# Changing a minibinder against a Fusobacteriaceae cyclase

The target is a cyclase from Fusobacteriaceae, possibly one domain of a larger protein. Its site is made of helices, loops and strands that present histidines, aromatic rings and charged side chains.

Target sequence: MNLNLKTFDMPEKLREWAEKQDEHQARHVGTHIDVYNYSDLDLSLRLCRGVVVDVRGLDLIGYERVKKIEVEKGDFIIFRTGFMEKFGYGTEKYLNFKDAPFLTDEAVDSLIDRGVKFIGIDLHGIQHGKDHRKIDEYTESKGTYVIENMTNLDKISDIIQLKLEWDQKEGATAIPVEIEVFG

Starting binder, 63 residues: MSPEVKEKVKRILKLIDESDSLSDQTQFLAYLYSILDSEKDLKELMKEIKKNFPDFYKEAFEN

This is the structural model for those sequences.
């Protein structure tokens, strides 16, 4: 099972438009890692333990919630907000960040401090609006990478083993990623 | 363009204005393209994007 969007998961005209853009910009559509600082991802990150955290119904994912997560160094922590399963990718309700939950700065720092390598979410960002790019740049600067627009989080166990494959390109600020549950 | 679509365009352009993220702005613009049916409306959208969001336009379309 894959936790990344496939071509058929997207509205047809949205997909057609994205395919017409410069490849570097088109990479920001779908399940991807934002690397505004052009980080090269170490190949050892391709195999990791995933921890799925159910946060449906929360407006705010704060430190008190995040500190309860049993985290190991190198973990891929995945926040299930339910937005992808409820609204679907590319819909207005999915994209409206004013209704979307977010991780607080303190929650993000807690995960970074515990050696988390990936923070995943079924939203278009872990923070939104004027804070979205800033938090992605910050986490990247600490060696923790954010993976956006994850799917199928309602169909998997809380603790999983993940195989990642990505298409990193020089000069691109986004890395499309395939995320397979195995073992 | 229907009044419903015009209102959606207005709301999404506001979200583009209120974001610092190329990912947000690209995905919001892709959504707008998905709901517009005429070449005239698409050209007017891009003209508005270039005028009102020049930094995003340059980063996304002027490589």
């Amino acid at each position: 099972m894959n936790l990344n969007l496939k071509t058929f998961d997207m509205p047809e005209k949205l997909r057609e438009w994205a395919e017409k853009q410069d490849e570097h910009q088109a990479r920001h559509v779908g399940t991807h890692i934002d690397v505004y600082n052009y980080s090269d991802l170490d190949l050892s990150l391709r195999l990791c333990r995933g921890v799925v955290v159910d946060v449906r119904g929360l407006d705010l994912i704060g430190y008190e919630r995040v500190k309860k997560i049993e985290v190991e160094k190198g973990d891929f922590i995945i926040f299930r907000t339910g937005f992808m399963e409820k609204f679907g990718y590319g819909t207005e309700k999915y994209l409206n960040f004013k209704d979307a939950p977010f991780l607080t700065d303190e929650a993000v720092d807690s995960l970074i401090d515990r050696g988390v390598k990936f923070i995943g979410i079924d939203l278009h960002g872990i923070q939104h609006g004027k804070d979205h790019r800033k938090i992605d740049e910050y986490t990247e600067s600490k060696g923790t990478y954010v993976i956006e627009n994850m799917t199928n989080l309602d169909k998997i166990s809380d603790i999983i083993q993940l195989k990642l494959e990505w298409d990193q390109k020089e000069g691109a600020t986004a890395i499309p990623v395939e995320i397979e549950v195995f073992g | 363009m229907s009044p419903e679509v015009k209102e959606k365009v207005k709301r999404i352009l506001k979200l583009i204005d209120e974001s610092d993220s190329l990912s947000d702005q690209t995905q919001f613009l892709a959504y707008l393209y998905s709901i517009l049916d005429s070449e005239k409306d698409l050209k007017e959208l891009m003209k508005e994007i270039k005028k009102n969001f020049p930094d995003f336009y340059k980063e996304a379309f002027e490589n």

All structures and binding effects here are computed, not measured. Each step changes the baseline, the best binder so far.

## L22F

Binder L22, in helix 2, rests against target H28 and Y36, and its backbone hydrogen-bonds to Y36. With L22F, predicted affinity falls.

Phenylalanine keeps these contacts, but binder D20 loses its links to target G129, H132 and, in part, R133. The larger ring may displace the neighbouring loop. The baseline stands.

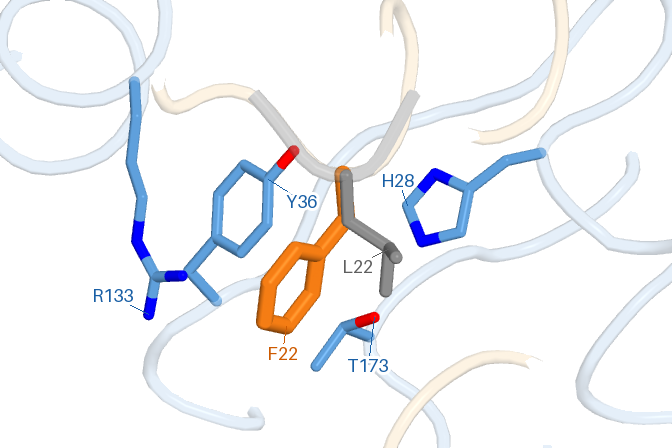
L22F with target H28 and Y36, showing the old side chain in gray, the new in orange and target residues in blue. These views use one predicted model apiece and draw its polar contacts as dashes; some don't hold up in repeat predictions, and the text doesn't count them.

## I12M, T26I and Y33Q

In helix 1, binder I12 touches target E92. In helix 2, T26 meets target W17 and H28, and Y33 lies against W17. I read the trio as a predicted gain for binding.

M12 grazes target E92 and L95, I26 adds target Q25, and Q33 stays on W17, though some contacts elsewhere lapse. Extra nonpolar packing may help, but no single change can take the credit. All three enter the baseline.

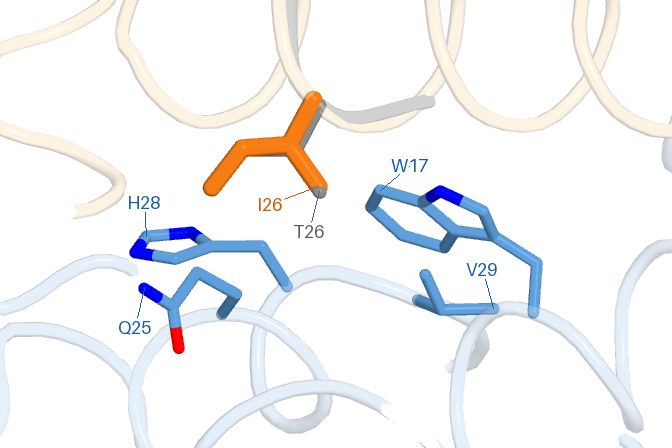
T26I with target W17, Q25, H28 and V29.

## S19T

Binder S19, in the loop between helices 1 and 2, only brushes target F97, G129 and K130. In the S19T variant, the modelled hold on the target is stronger.

Threonine settles against F97 and G129 and hydrogen-bonds to the G129 backbone. Its added methyl probably fills a small gap and positions the hydroxyl. T19 joins the baseline.

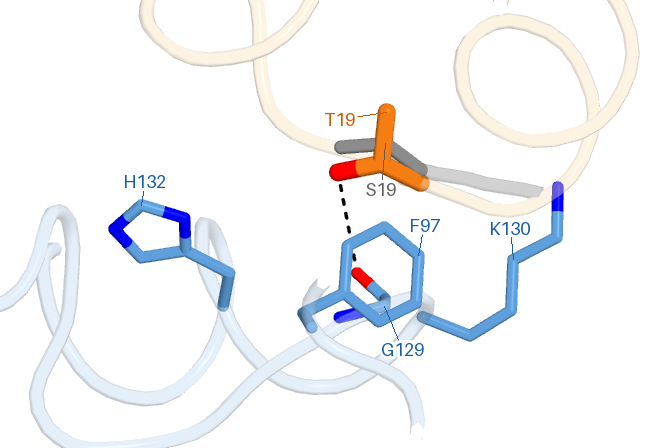
S19T with target F97, G129 and K130.

## L22N

Binder L22 now leans on target Y36. Under L22N, the predicted interface becomes much weaker.

Asparagine hardly reaches target Q25 and Y36, and binder Q27 loses target H28. A polar amide seems a poor substitute for leucine against an aromatic ring. L22 stays.

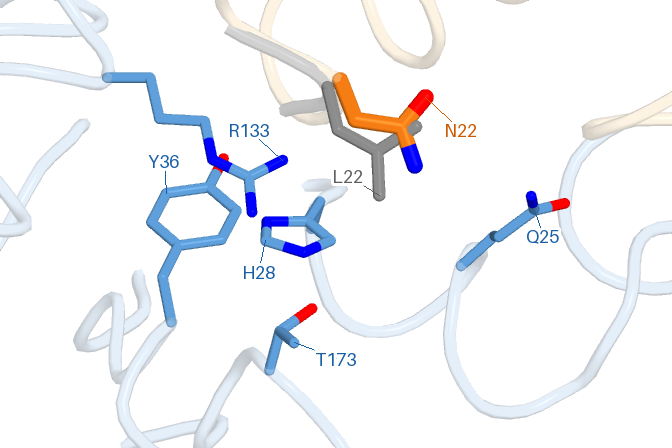
L22N with target Q25, H28 and Y36.

## L22D, Q33M and E59Q

Binder L22 contacts target Y36, Q33 contacts target W17, and E59, in helix 4, forms a salt bridge with target R133. With these changes, computed affinity falls sharply.

D22 takes over the R133 bridge but leaves Y36, M33 stays on W17, and Q59 skims target Q25. Losing leucine's packing is a plausible cause, though the effects cannot be separated. None is kept.

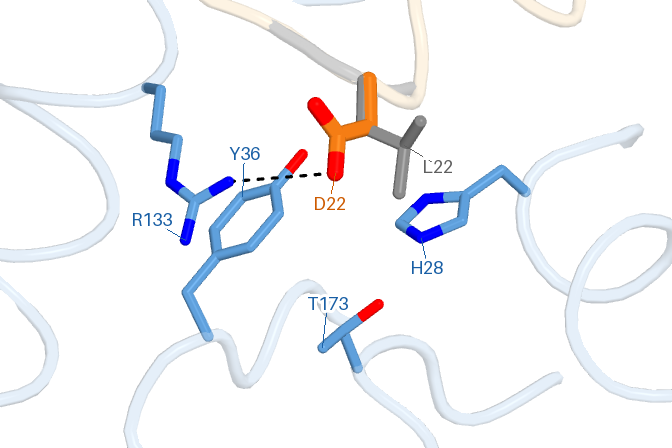
L22D with target H28, Y36 and R133.

## F28M

Binder F28, in helix 2, sits against target L95, F97 and H124. By the prediction, F28M makes little difference to binding.

Methionine keeps L95 and F97 but not H124. Binder D24 also loses its bond to H124, while other contacts shift both ways. A flexible hydrophobic chain apparently serves about as well as the ring. The baseline retains F28.

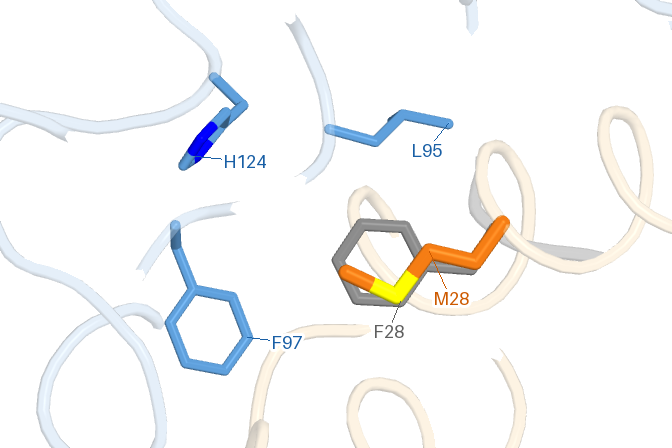
F28M with target L95, F97 and H124.

## L29K

Binder L29, also in helix 2, lies on target W17. In the L29K variant, the predicted hold is far weaker.

Lysine still touches W17, but despite gains elsewhere, binder L15, T19 and S23 lose contacts with target N96, F97 and Y36, respectively. A charge here may unsettle the helix's packing. L29 stays.

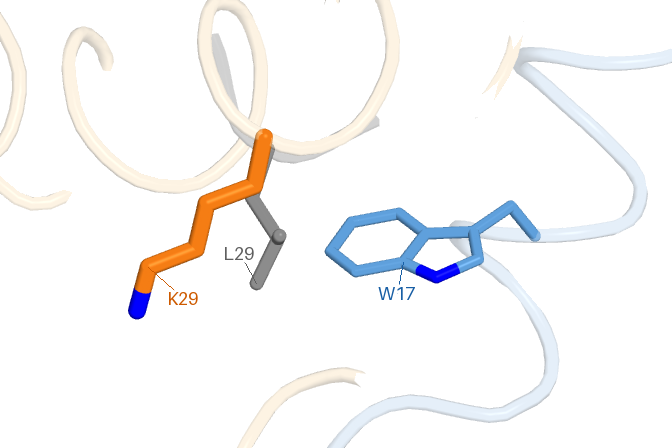
L29K with target W17.

## T19S, Q33Y and I35K

Binder T19 engages target F97 and G129, Q33 touches target W17, and I35, in helix 2, has no stable target contact. Under these changes, the modelled interface weakens greatly.

S19 loses F97 and the G129 hydrogen bond, Y33 stays on W17, and K35 finds no partner. Undoing S19T probably contributes, and lysine might disturb the binder's fold, but their shares are unknown. The baseline stands.

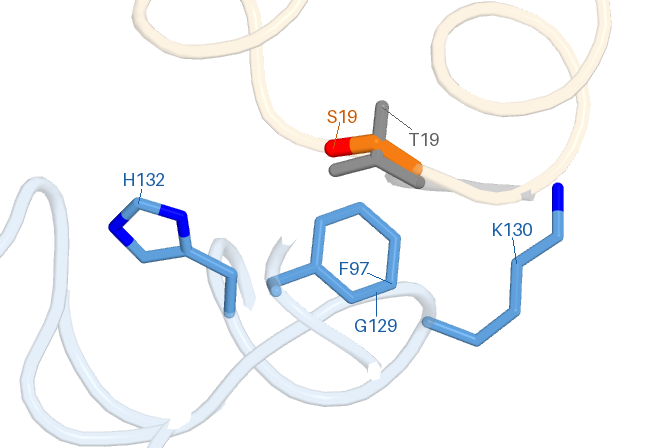
T19S with target F97, G129 and K130.

## Y31T

Binder Y31, in helix 2, spans target T91, E92 and L95. With Y31T, predicted affinity drops steeply.

Of these, threonine reaches only L95, and binder L15 loses target N96. The short side chain presumably cannot cover the surface the ring did. Y31 stays.

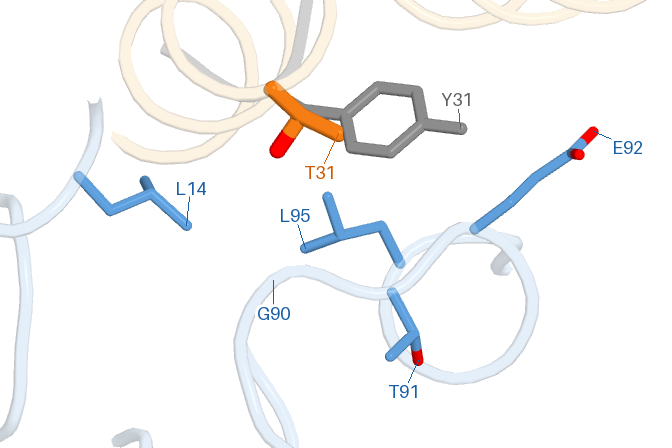
Y31T with target T91, E92 and L95.

## E18D

Binder E18, in helix 1, forms a salt bridge with target K98 and a backbone hydrogen bond with target K130. I read E18D as roughly neutral for predicted binding.

Aspartate preserves both interactions, suggesting that the shorter acid reaches far enough. The baseline keeps E18.

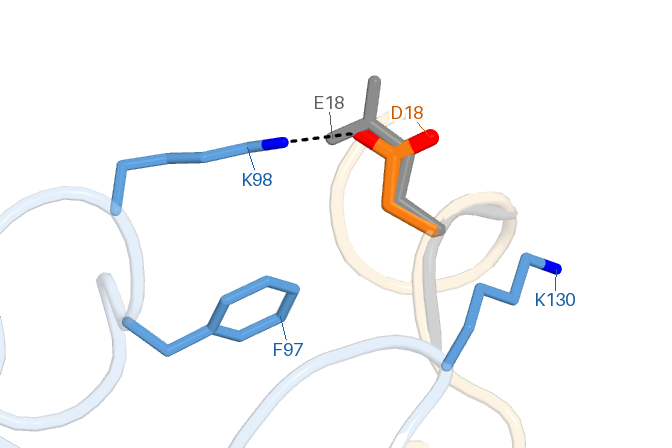
E18D with target F97, K98 and K130.

## T19Q

Binder T19 nestles against target F97 and hydrogen-bonds to the backbone of target G129. In the T19Q variant, the computed hold is far weaker.

The binder cannot be placed reliably, so its new contacts are unknown. Glutamine may be too long for this space. T19 stays.

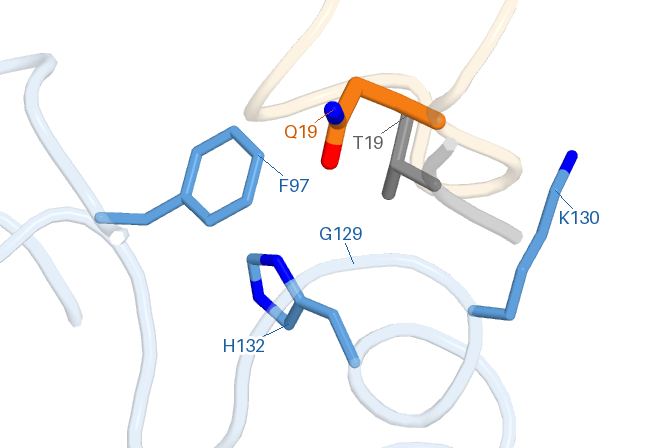
T19Q with target F97, G129 and K130.

## L22P

Binder L22 rests on target Y36. Under L22P, the predicted interface becomes much weaker.

Proline still touches Y36, but binder Q27 loses target H28, as with asparagine. Touching Y36 is apparently not enough, and leucine's shape may help seat the helix. L22 stays.

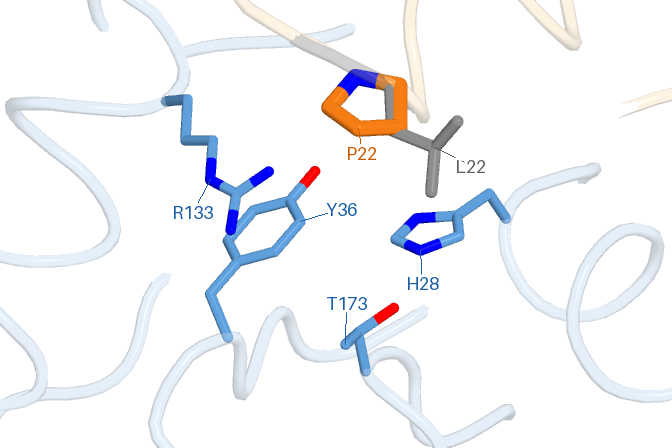
L22P with target H28 and Y36.

## D17Y

Binder D17, in helix 1, hydrogen-bonds to target K130 through its backbone. With D17Y, modelled affinity falls sharply.

That bond survives, so the contacts do not explain the loss. D17 stays.

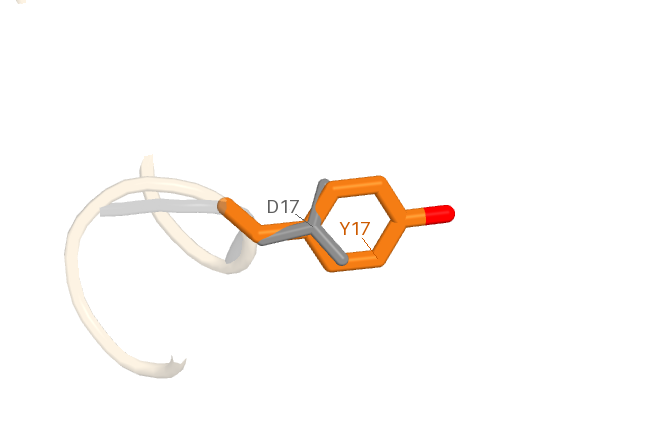
D17Y, with no target residue close enough to draw.

## K40E

Binder K40, in helix 3, makes no lasting contact with the target. I read K40E as a predicted gain for binding.

Glutamate makes none either, leaving the gain unexplained by contacts. The charge reversal might act at a distance or within the binder. E40 joins the baseline.

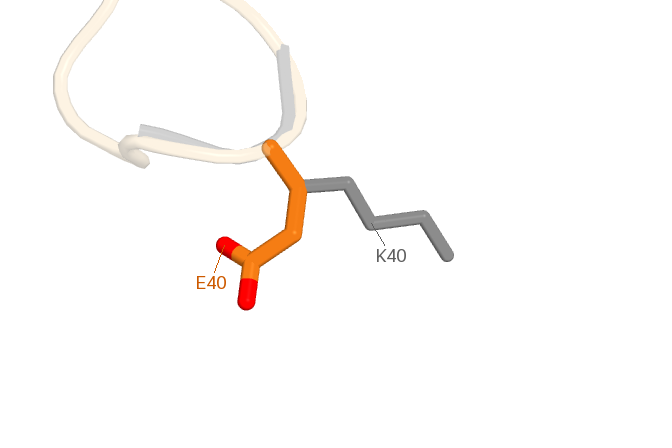
K40E, with no target residue close enough to draw.

## D20T

Binder D20, in the loop before helix 2, touches target K130 and R133 and hydrogen-bonds to the backbones of target G129, H132, R133 and K134. In the D20T variant, the predicted hold is weaker.

Threonine bonds to G129 and K130 but gives up H132 through K134, and binder D37 loses its salt bridge with target K13. A hydroxyl probably cannot replace a carboxylate that accepts bonds from successive backbone amides. D20 stays.

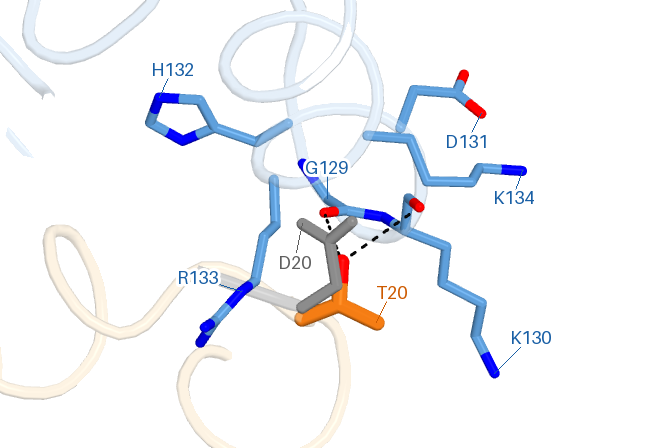
D20T with target G129, K130, H132, R133 and K134.

## The resulting binder

The best design carries I12M, S19T, T26I, Y33Q and K40E. It is predicted to bind far better than the start, with a confidently modelled interface.

Final sequence: MSPEVKEKVKRMLKLIDETDSLSDQIQFLAYLQSILDSEEDLKELMKEIKKNFPDFYKEAFEN

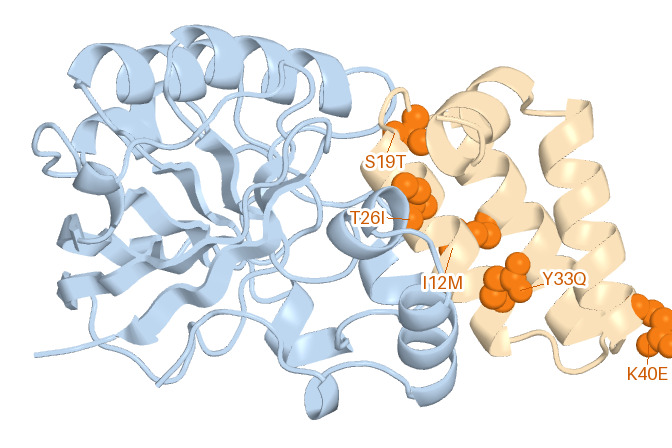
The final complex, with the target pale blue, the binder pale orange and changed side chains as orange spheres.

## What this target wants

The predictions favor an interface carried by binder helix 2 and the loop before it. In the loop, they prefer threonine at 19, beside target F97 and G129, and aspartate at 20, facing the backbone of target H132 through K134. In the helix, they favor leucine at 22 on target Y36, leucine at 29 on target W17, and tyrosine at 31 across target T91, E92 and L95. Binder S23, D24 and Q27 supply hydrogen bonds but were never varied.

Binder position 28 accepts phenylalanine or methionine, and 18 accepts either acid. D17 and E40 are favored for unclear reasons, while M12, I26 and Q33 are supported only as a group. The predictions argue against polar, aromatic or proline replacements at 22, glutamine at 19, threonine at 20 or 31, lysine at 29 and tyrosine at 17.